The target is a TipAS antibiotic-recognition domain-containing protein from Mycobacteriaceae, possibly represented here by a single domain. Its binding site is largely helical, mixing nonpolar side chains such as Leu26, Leu30, Leu41, Leu51 and the loop residue Trp31 with charged ones such as Lys29 and Asp50.

Target sequence: MLRLLRDGVAADDPETFAVLDDDLALQRKLWSPDKASYIALAEALQEPSDLRSHYDAQDPRLAGYLREAMLAYANTRMQ

The binder is an antibody Fv that starts as: VH: EVQLVESGGGLVQPGGSLRLSCAASGFSIEFIFMHWVRQAPGKGLEWVAVIFPLDGKTAYADSVKGRFTISADTSKNTAYLQMNSLRAEDTAVYYCARNNFGFPGLLAYWGQGTLVTVSS VL: DIQMTQSPSSLSASVGDRVTITCRASQDIDYMLAWYQQKPGKAPKLLIYSASTLQSGVPSRFSGSGSGTDFTLTISSLQPEDFATYYCQQGDEYPLTFGQGTKVEIK

Here is the predicted structure of the unmutated complex.
Amino acid sequence: MLRLLRDGVAADDPETFAVLDDDLALQRKLWSPDKASYIALAEALQEPSDLRSHYDAQDPRLAGYLREAMLAYANTRMQ
Amino acid sequence: EVQLVESGGGLVQPGGSLRLSCAASGFSIEFIFMHWVRQAPGKGLEWVAVIFPLDGKTAYADSVKGRFTISADTSKNTAYLQMNSLRAEDTAVYYCARNNFGFPGLLAYWGQGTLVTVSS
Amino acid sequence: DIQMTQSPSSLSASVGDRVTITCRASQDIDYMLAWYQQKPGKAPKLLIYSASTLQSGVPSRFSGSGSGTDFTLTISSLQPEDFATYYCQQGDEYPLTFGQGTKVEIK
Repeated sequence: MLRLLRDGVAADDPETFAVLDDDLALQRKLWSPDKASYIALAEALQEPSDLRSHYDAQDPRLAGYLREAMLAYANTRMQ
Repeated sequence: EVQLVESGGGLVQPGGSLRLSCAASGFSIEFIFMHWVRQAPGKGLEWVAVIFPLDGKTAYADSVKGRFTISADTSKNTAYLQMNSLRAEDTAVYYCARNNFGFPGLLAYWGQGTLVTVSS
Repeated sequence: DIQMTQSPSSLSASVGDRVTITCRASQDIDYMLAWYQQKPGKAPKLLIYSASTLQSGVPSRFSGSGSGTDFTLTISSLQPEDFATYYCQQGDEYPLTFGQGTKVEIK
């Protein structure tokens, strides 16, 4: 995801959705979120937390970019 | 600072019940996979249960299904393990653990453990 | 359920030795594998996740390799503080399962 952000790829681009597809595929045996849960997680990334700090340390724009990608993914690919 | 503190262990008779608590600090448990893992004296590690508080979904080891219930109270930032119909083989140190970011099943942070002894 | 088989069950080695511990999964777990160190009376400590990624704060003498079913933990130069029991664990599906452990004793 960080590479796509730095390359200027739009958050709703098929490339960001492919990364999210891969992430969800790796987790699907342990966690298969519905749309509401995925949206809730995307919004939680904006709150101050260790998770937010993890993303901010890589790039201060990354948490916001990830939120936008996850919201777009949820609204177009999930129920 | 991430911290997990277990409590509620003790001595109990077979068939008895206990409730363990895992008080978390330095993060919100709402978006974290919270696990219980146990270790019988002199034995290896055995995964017991998981909860993801955001959606309330749980999973259990076969050895505890129907007897143990994992739960979470996000307002208290605490996970629980209700243990019913306890058996001698449930004697163990019980650890609370949380996942590593991006890996629901890989356990980055562990509490100190609480001892449960099931004996006549 | 995915069975995790560690080898050896125990070993003795001298300070400075290269130590190798193996872990075999009963089915393909991709790279959803962690290695833990546990010292007597203490909680396990995550050393390596995703088969090969070193956890922050873990000395670089620890390394992990493998994918699929066969995994290896290596300590390149054993130190006195590395006396412990080591566990592999699959995080691919429930129930999460651990190897039986490998006890490392310093000669």

All structures and verdicts on binding here are computed rather than measured. Numbering runs sequentially along each chain. Antibody residues are marked VH or VL, and unmarked residues belong to the target. Each variant is built on and compared with the baseline, the best design up to that point.

VH Phe103, in CDR-H3, has no stable contact with the target. What is the predicted binding outcome of VH Phe103Lys?

An improvement, and the swap is carried forward. The lysine finds no stable partner in this model either, and VL Met32 loses contact with Leu26, so the contacts do not explain the gain.

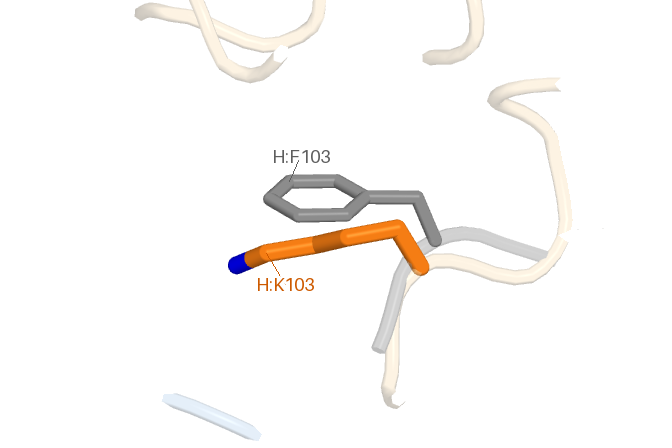
VH Phe103Lys, with no target residue near enough to draw; close-ups show old side chains in gray, new ones in orange and target residues in blue. In every panel, a dashed line is a polar contact in that particular model; some don't hold up in repeat predictions, and the text doesn't count them.

VL Glu93, in CDR-L3, lies against Lys29 and forms a salt bridge with it. What happens to modelled binding in the VL Glu93Arg variant?

It likely goes down, so the glutamate stays. Arginine still reaches Lys29, but two positive charges now sit close together. Trading attraction for repulsion probably accounts for the loss.

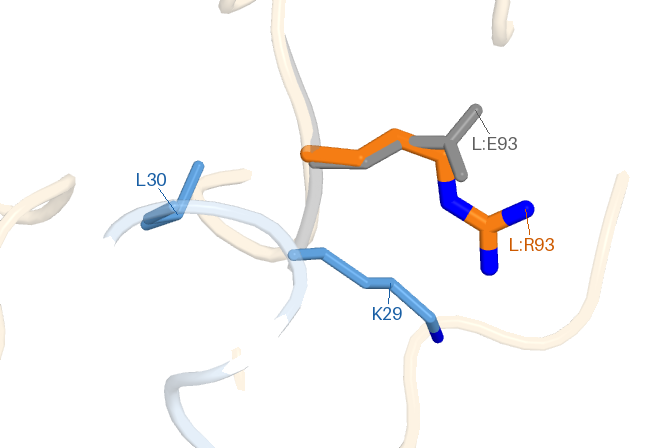
VL Glu93Arg beside target Lys29 and Leu30.

VH Asp55, in CDR-H2, hydrogen-bonds to Trp31, while VH Gly102, in CDR-H3, only grazes Gln27. Is the VH Asp55Ala/Gly102Leu variant predicted to be a poorer binder than the baseline?

No, a better one, and both swaps are kept. The alanine rests against Trp31, and the leucine's backbone hydrogen-bonds to Gln27. VH Val2 gains contact with Asp50, VH Leu54 with Leu41 and VL Asp92 with Lys29, although VL Glu93 loses its hold on that lysine. More nonpolar surface may suit this leucine-rich site, but neither swap can be credited alone.

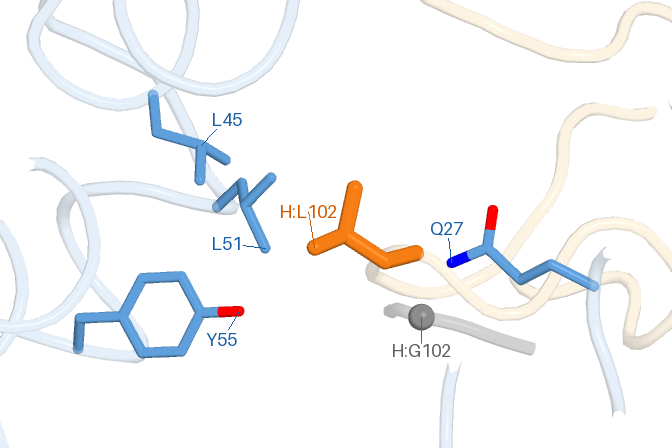
VH Gly102Leu with target Gln27, Leu45, Leu51 and Tyr55.

The framework residue VL Tyr49 lightly brushes His54. Does VL Tyr49Gly render the modelled antibody less effective at binding?

Yes, less effective, and it is dropped. Glycine makes no lasting target contact, and VH Leu54 comes away from Leu41. The ring may support the interface more than its light touch suggests, perhaps by bracing nearby loops.

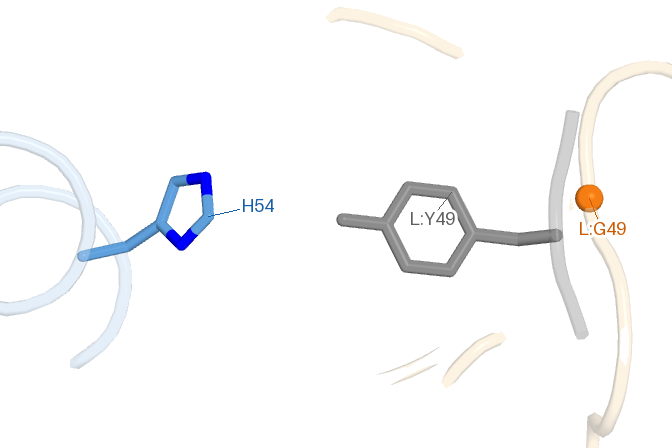
VL Tyr49Gly near target His54.

VH Phe31, in CDR-H1, sits against Leu41 and Ala44. Does VH Phe31Leu help, hurt or leave predicted binding alone?

It hurts badly and is rejected. Leucine keeps Ala44 but misses Leu41, and renewed contact between VL Glu93 and Lys29 does not compensate. Both side chains are hydrophobic, so the ring's reach and flat shape probably matter.

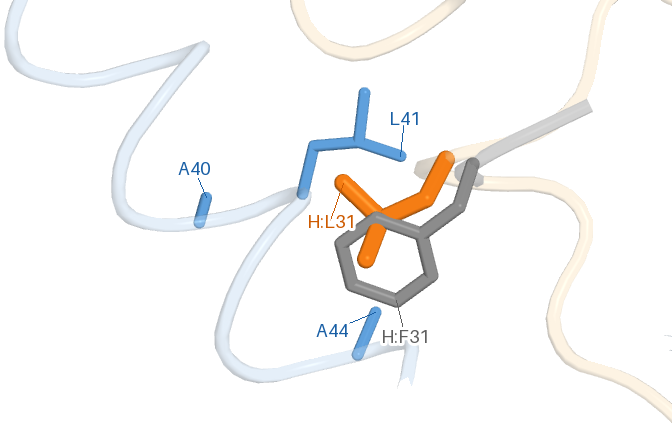
VH Phe31Leu with target Ala40, Leu41 and Ala44.

VL Tyr94, in CDR-L3, both packs against Leu30 and hydrogen-bonds to its backbone. What is the computed binding outcome of VL Tyr94Ile?

A large reduction, so tyrosine remains. The variant cannot be placed reliably on the target, leaving its contacts unknown. Isoleucine lacks both the ring and the hydroxyl, and losing either could be responsible.

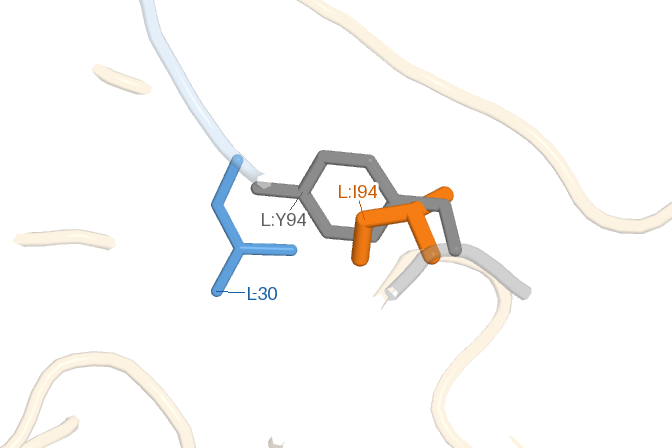
VL Tyr94Ile near target Leu30, with the variant laid onto the earlier design's pose.

VL Tyr31, in CDR-L1, leans on Leu26. What happens to predicted binding in the VL Tyr31Arg variant?

It likely falls, and the baseline stands. Arginine only skims Leu26, while VL Glu93 regains its salt bridge to Lys29 and VL Asp92 stops packing there. A flexible, charged side chain is presumably a poorer cover for leucine than an aromatic ring.

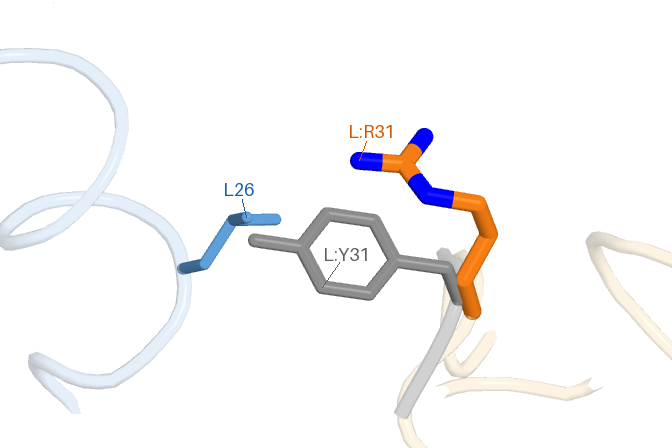
VL Tyr31Arg beside target Leu26.

VH Asn100, in CDR-H3, has no regular partner on the target. Is the VH Asn100Val variant expected to bind more poorly than the baseline?

No, it is expected to bind better and becomes the baseline. Valine has no regular partner either, but its neighbors gain some: VH Phe101 reaches Leu41 and Tyr55, and VH Leu102 reaches Met70. The branched side chain may shape the loop so that they settle into the hydrophobic surface.

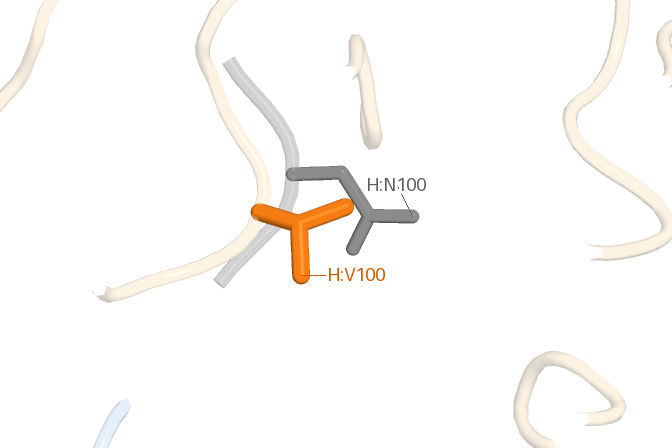
VH Asn100Val, with no target residue close enough to draw.

VH Phe33, in CDR-H1, rests on Trp31. Does VH Phe33Arg make the antibody a less effective binder in the model?

Yes, far less effective, and it is discarded. The antibody adopts a different pose, with the arginine just brushing Ala10, outside the original site. Packing between the two aromatic side chains probably helps fix the antibody's position.

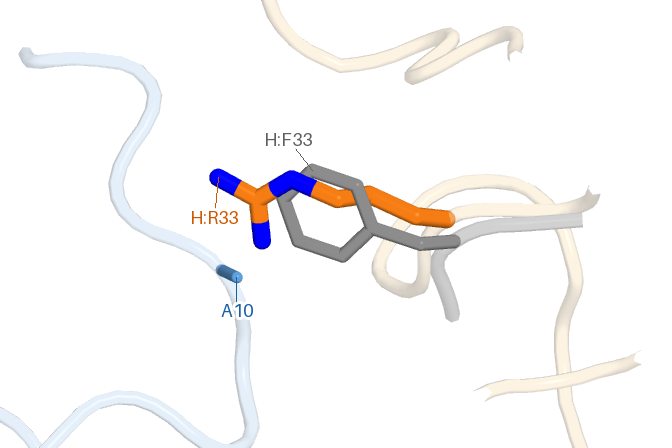
VH Phe33Arg near target Ala10, with the old binder laid onto the new pose.

VH Gly105, in CDR-H3, has only glancing contact with Leu30. How would you rate VH Gly105Gln for predicted binding: helpful, harmful or neutral?

About neutral, so glycine stays. Glutamine hydrogen-bonds to the backbone of Leu26, and the pose shifts. The backbones of VH Glu1 and VH Val2 bond to Asp50, and VH Phe27 meets Leu51. However, VH Leu54 leaves Ser37 and Ala40, and VH Arg98 loses its salt bridge to Asp50. Gains and losses appear to cancel.

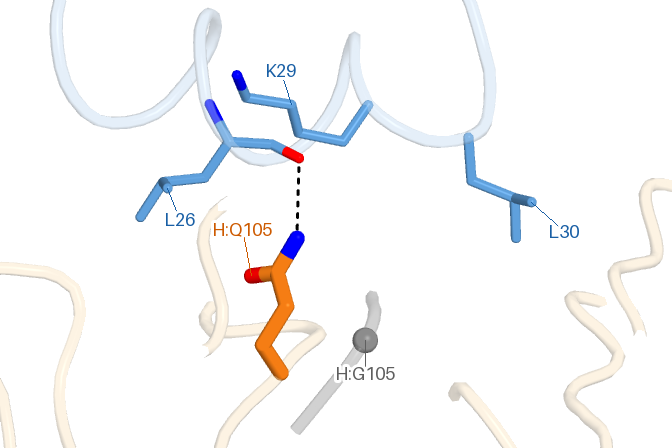
VH Gly105Gln with target Leu26, Lys29 and Leu30.

VH Ile32, in CDR-H1, just reaches Leu51. What is the expected binding outcome of VH Ile32Phe?

An improvement, which joins the baseline. The ring's own contact with Leu51 remains marginal, but VH Leu102 now packs against Leu41. The benefit may be indirect, with the larger side chain nudging CDR-H3 into a closer fit.

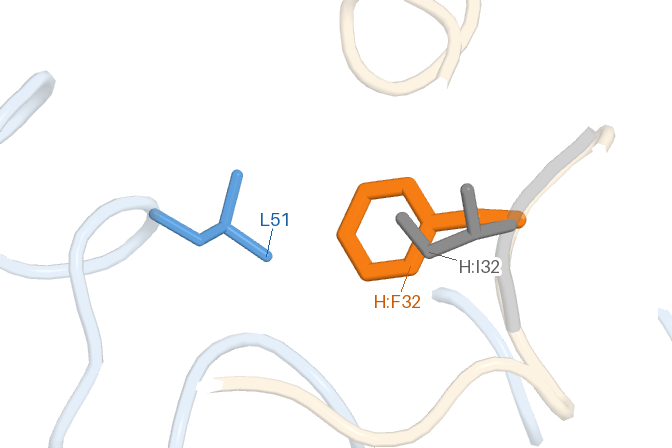
VH Ile32Phe near target Leu51.

VH Leu54, in CDR-H2, nestles against Ser37, Ala40 and Leu41. What happens to computed binding in the VH Leu54Phe variant?

It likely drops sharply, so leucine is retained. The ring keeps Ser37 and Ala40 but trades Leu41 for Trp31. VH Phe33 and VH Lys57 gain contacts around Leu30, while VH Phe52 loses Leu41, VH Pro104 loses Leu30 and VL Asp30 loses Leu26. The extra bulk seems to disturb the fit across the site.

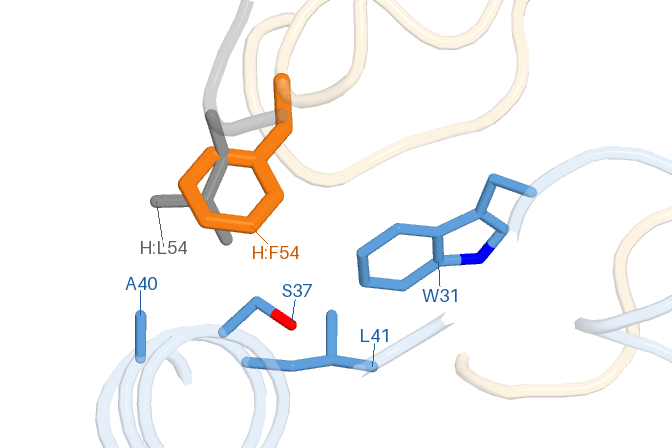
VH Leu54Phe among target Trp31, Ser37, Ala40 and Leu41.

VH Ala55 touches Trp31, and VH Pro104, in CDR-H3, lies against Gln27 and Leu30. Is the VH Ala55Phe/Pro104Phe variant modelled as a poorer binder than the baseline?

Yes, much poorer, and neither swap is kept. VH Phe55 contacts Trp31 and Ser37, while VH Phe104 meets Asp22, Asp23 and Leu26. The pose shifts, giving CDR-H1 new contacts at Asp50 and Leu51 but pulling VH Phe33 off Trp31 and VH Phe31 off Ala40. Crowding or the loss of proline's rigidity could be responsible, and the two effects cannot be separated.

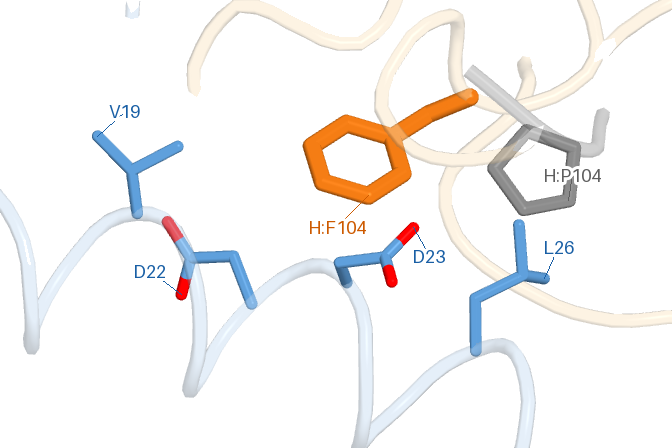
VH Pro104Phe with target Val19, Asp22, Asp23 and Leu26, the old binder laid onto the new pose.

VL Asp30, in CDR-L1, sits against Leu26. Does VL Asp30Met render the antibody less effective at binding, as predicted?

No, it is about equally effective, and the baseline is unchanged. Methionine also contacts Leu26, and VH Lys57 picks up Trp31. This position appears to accept either a charged or a nonpolar side chain.

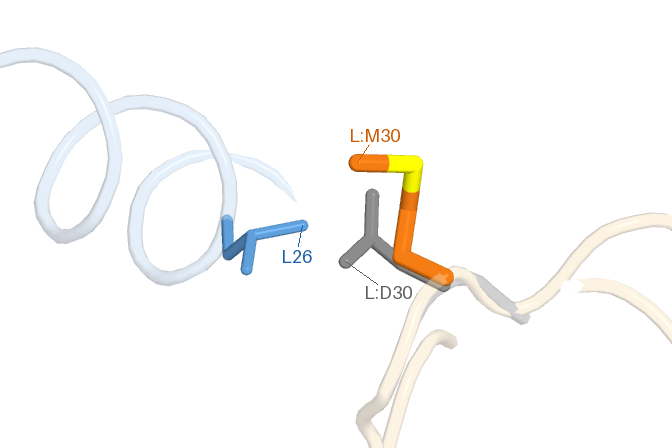
VL Asp30Met beside target Leu26.

VH Gly26, in CDR-H1, grazes Ser49 and Asp50. Rate VH Gly26Tyr for modelled binding: does it help, hurt or make no difference?

It makes little difference and is not adopted. Tyrosine touches the same residues just as lightly, and VL Tyr49 loses a hydrogen bond to His54. At this edge of the site, the ring probably has little to pack against.

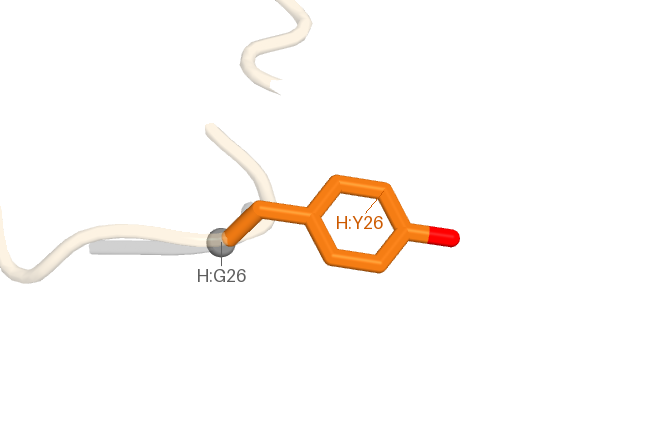
VH Gly26Tyr, with no target residue within drawing range.

VH Phe101, in CDR-H3, is surrounded by Leu41, Leu45, Leu51 and Tyr55. What is the predicted binding outcome of VH Phe101Val?

A steep reduction, so the ring stays. Valine reaches only Leu51 and Tyr55. VH Phe52 also loses Leu41, and the backbone of VH Leu102 loses its bond to Gln27. Valine seems too small to fill this hydrophobic patch and steady the loop.

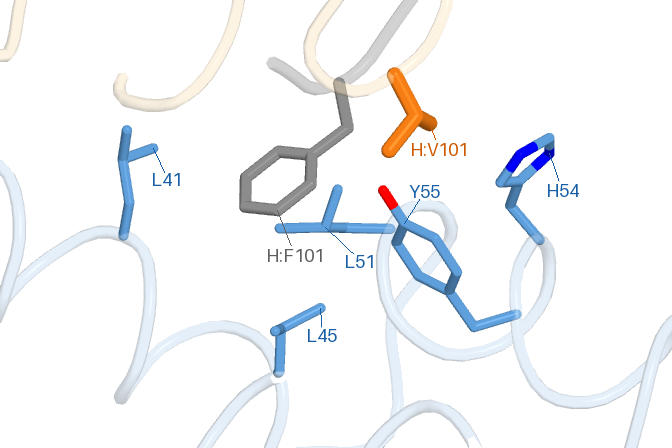
VH Phe101Val among target Leu41, Leu45, Leu51, His54 and Tyr55.

VH Tyr109, in CDR-H3, makes faint contact with Asp50. What happens to expected binding in the VH Tyr109Ser variant?

It likely stays put, and the swap is left out. Serine has no stable target contact, suggesting that the tyrosine's light touch contributes little.

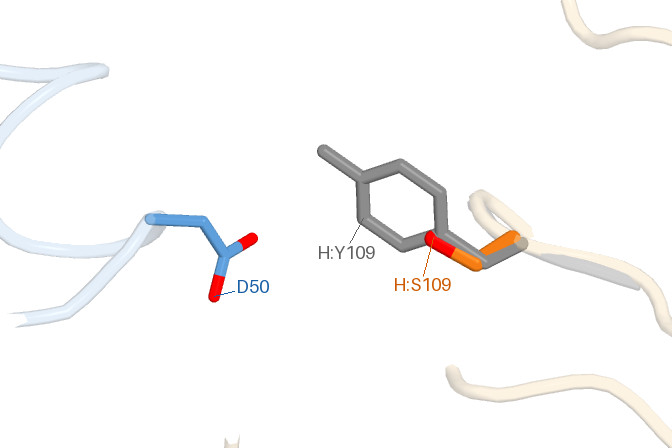
VH Tyr109Ser near target Asp50.

The best design overall carries VH Ile32Phe/Asp55Ala/Asn100Val/Gly102Leu/Phe103Lys, with VL unchanged. It is predicted to bind far better than the start, and its interface is modelled with confidence. In that model VH Lys103 forms a salt bridge with Asp23, which was not evident when the swap was introduced.

Final sequence: VH: EVQLVESGGGLVQPGGSLRLSCAASGFSIEFFFMHWVRQAPGKGLEWVAVIFPLAGKTAYADSVKGRFTISADTSKNTAYLQMNSLRAEDTAVYYCARNVFLKPGLLAYWGQGTLVTVSS VL: DIQMTQSPSSLSASVGDRVTITCRASQDIDYMLAWYQQKPGKAPKLLIYSASTLQSGVPSRFSGSGSGTDFTLTISSLQPEDFATYYCQQGDEYPLTFGQGTKVEIK

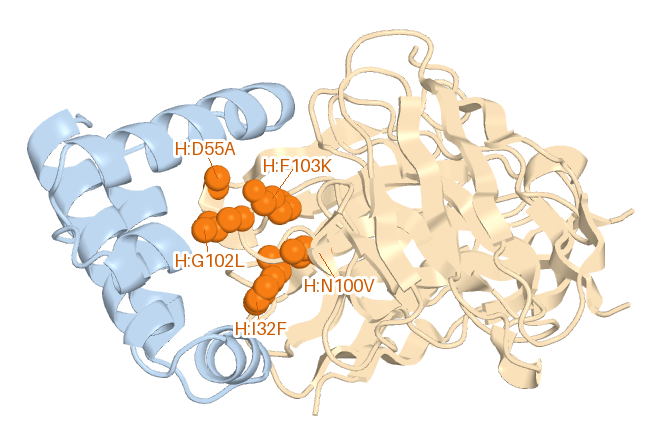
The whole final complex, with the target pale blue, the binder pale orange and side chains that differ from the start as orange spheres.

The predictions favor a binder that covers this target's nonpolar surface with well-fitted side chains. Aromatic rings carry much of the interface: VH Phe101 among Leu41, Leu45, Leu51 and Tyr55, VH Phe31 by Ala44, VH Phe33 on Trp31, VL Tyr31 on Leu26, and VL Tyr94 on Leu30, where it also bonds to the backbone. VL Tyr49 is worth keeping beside His54. Leucine suits VH 54 better than a ring, and VH Ala55 with VH Leu102 is favored as a pair. VH Val100 and VH Phe32 seem to help by positioning their neighbors. Around this core, the model pairs opposite charges: VL Asp92 with Lys29, VH Arg98 with Asp50 and VH Lys103 with Asp23.

The predictions argue against shrinking the key rings or replacing them with arginine, putting positive charge beside Lys29, and adding rings at VH 55 and VH 104 together. The swaps tried at VH 26, VH 105, VH 109 and VL 30 change predicted binding little.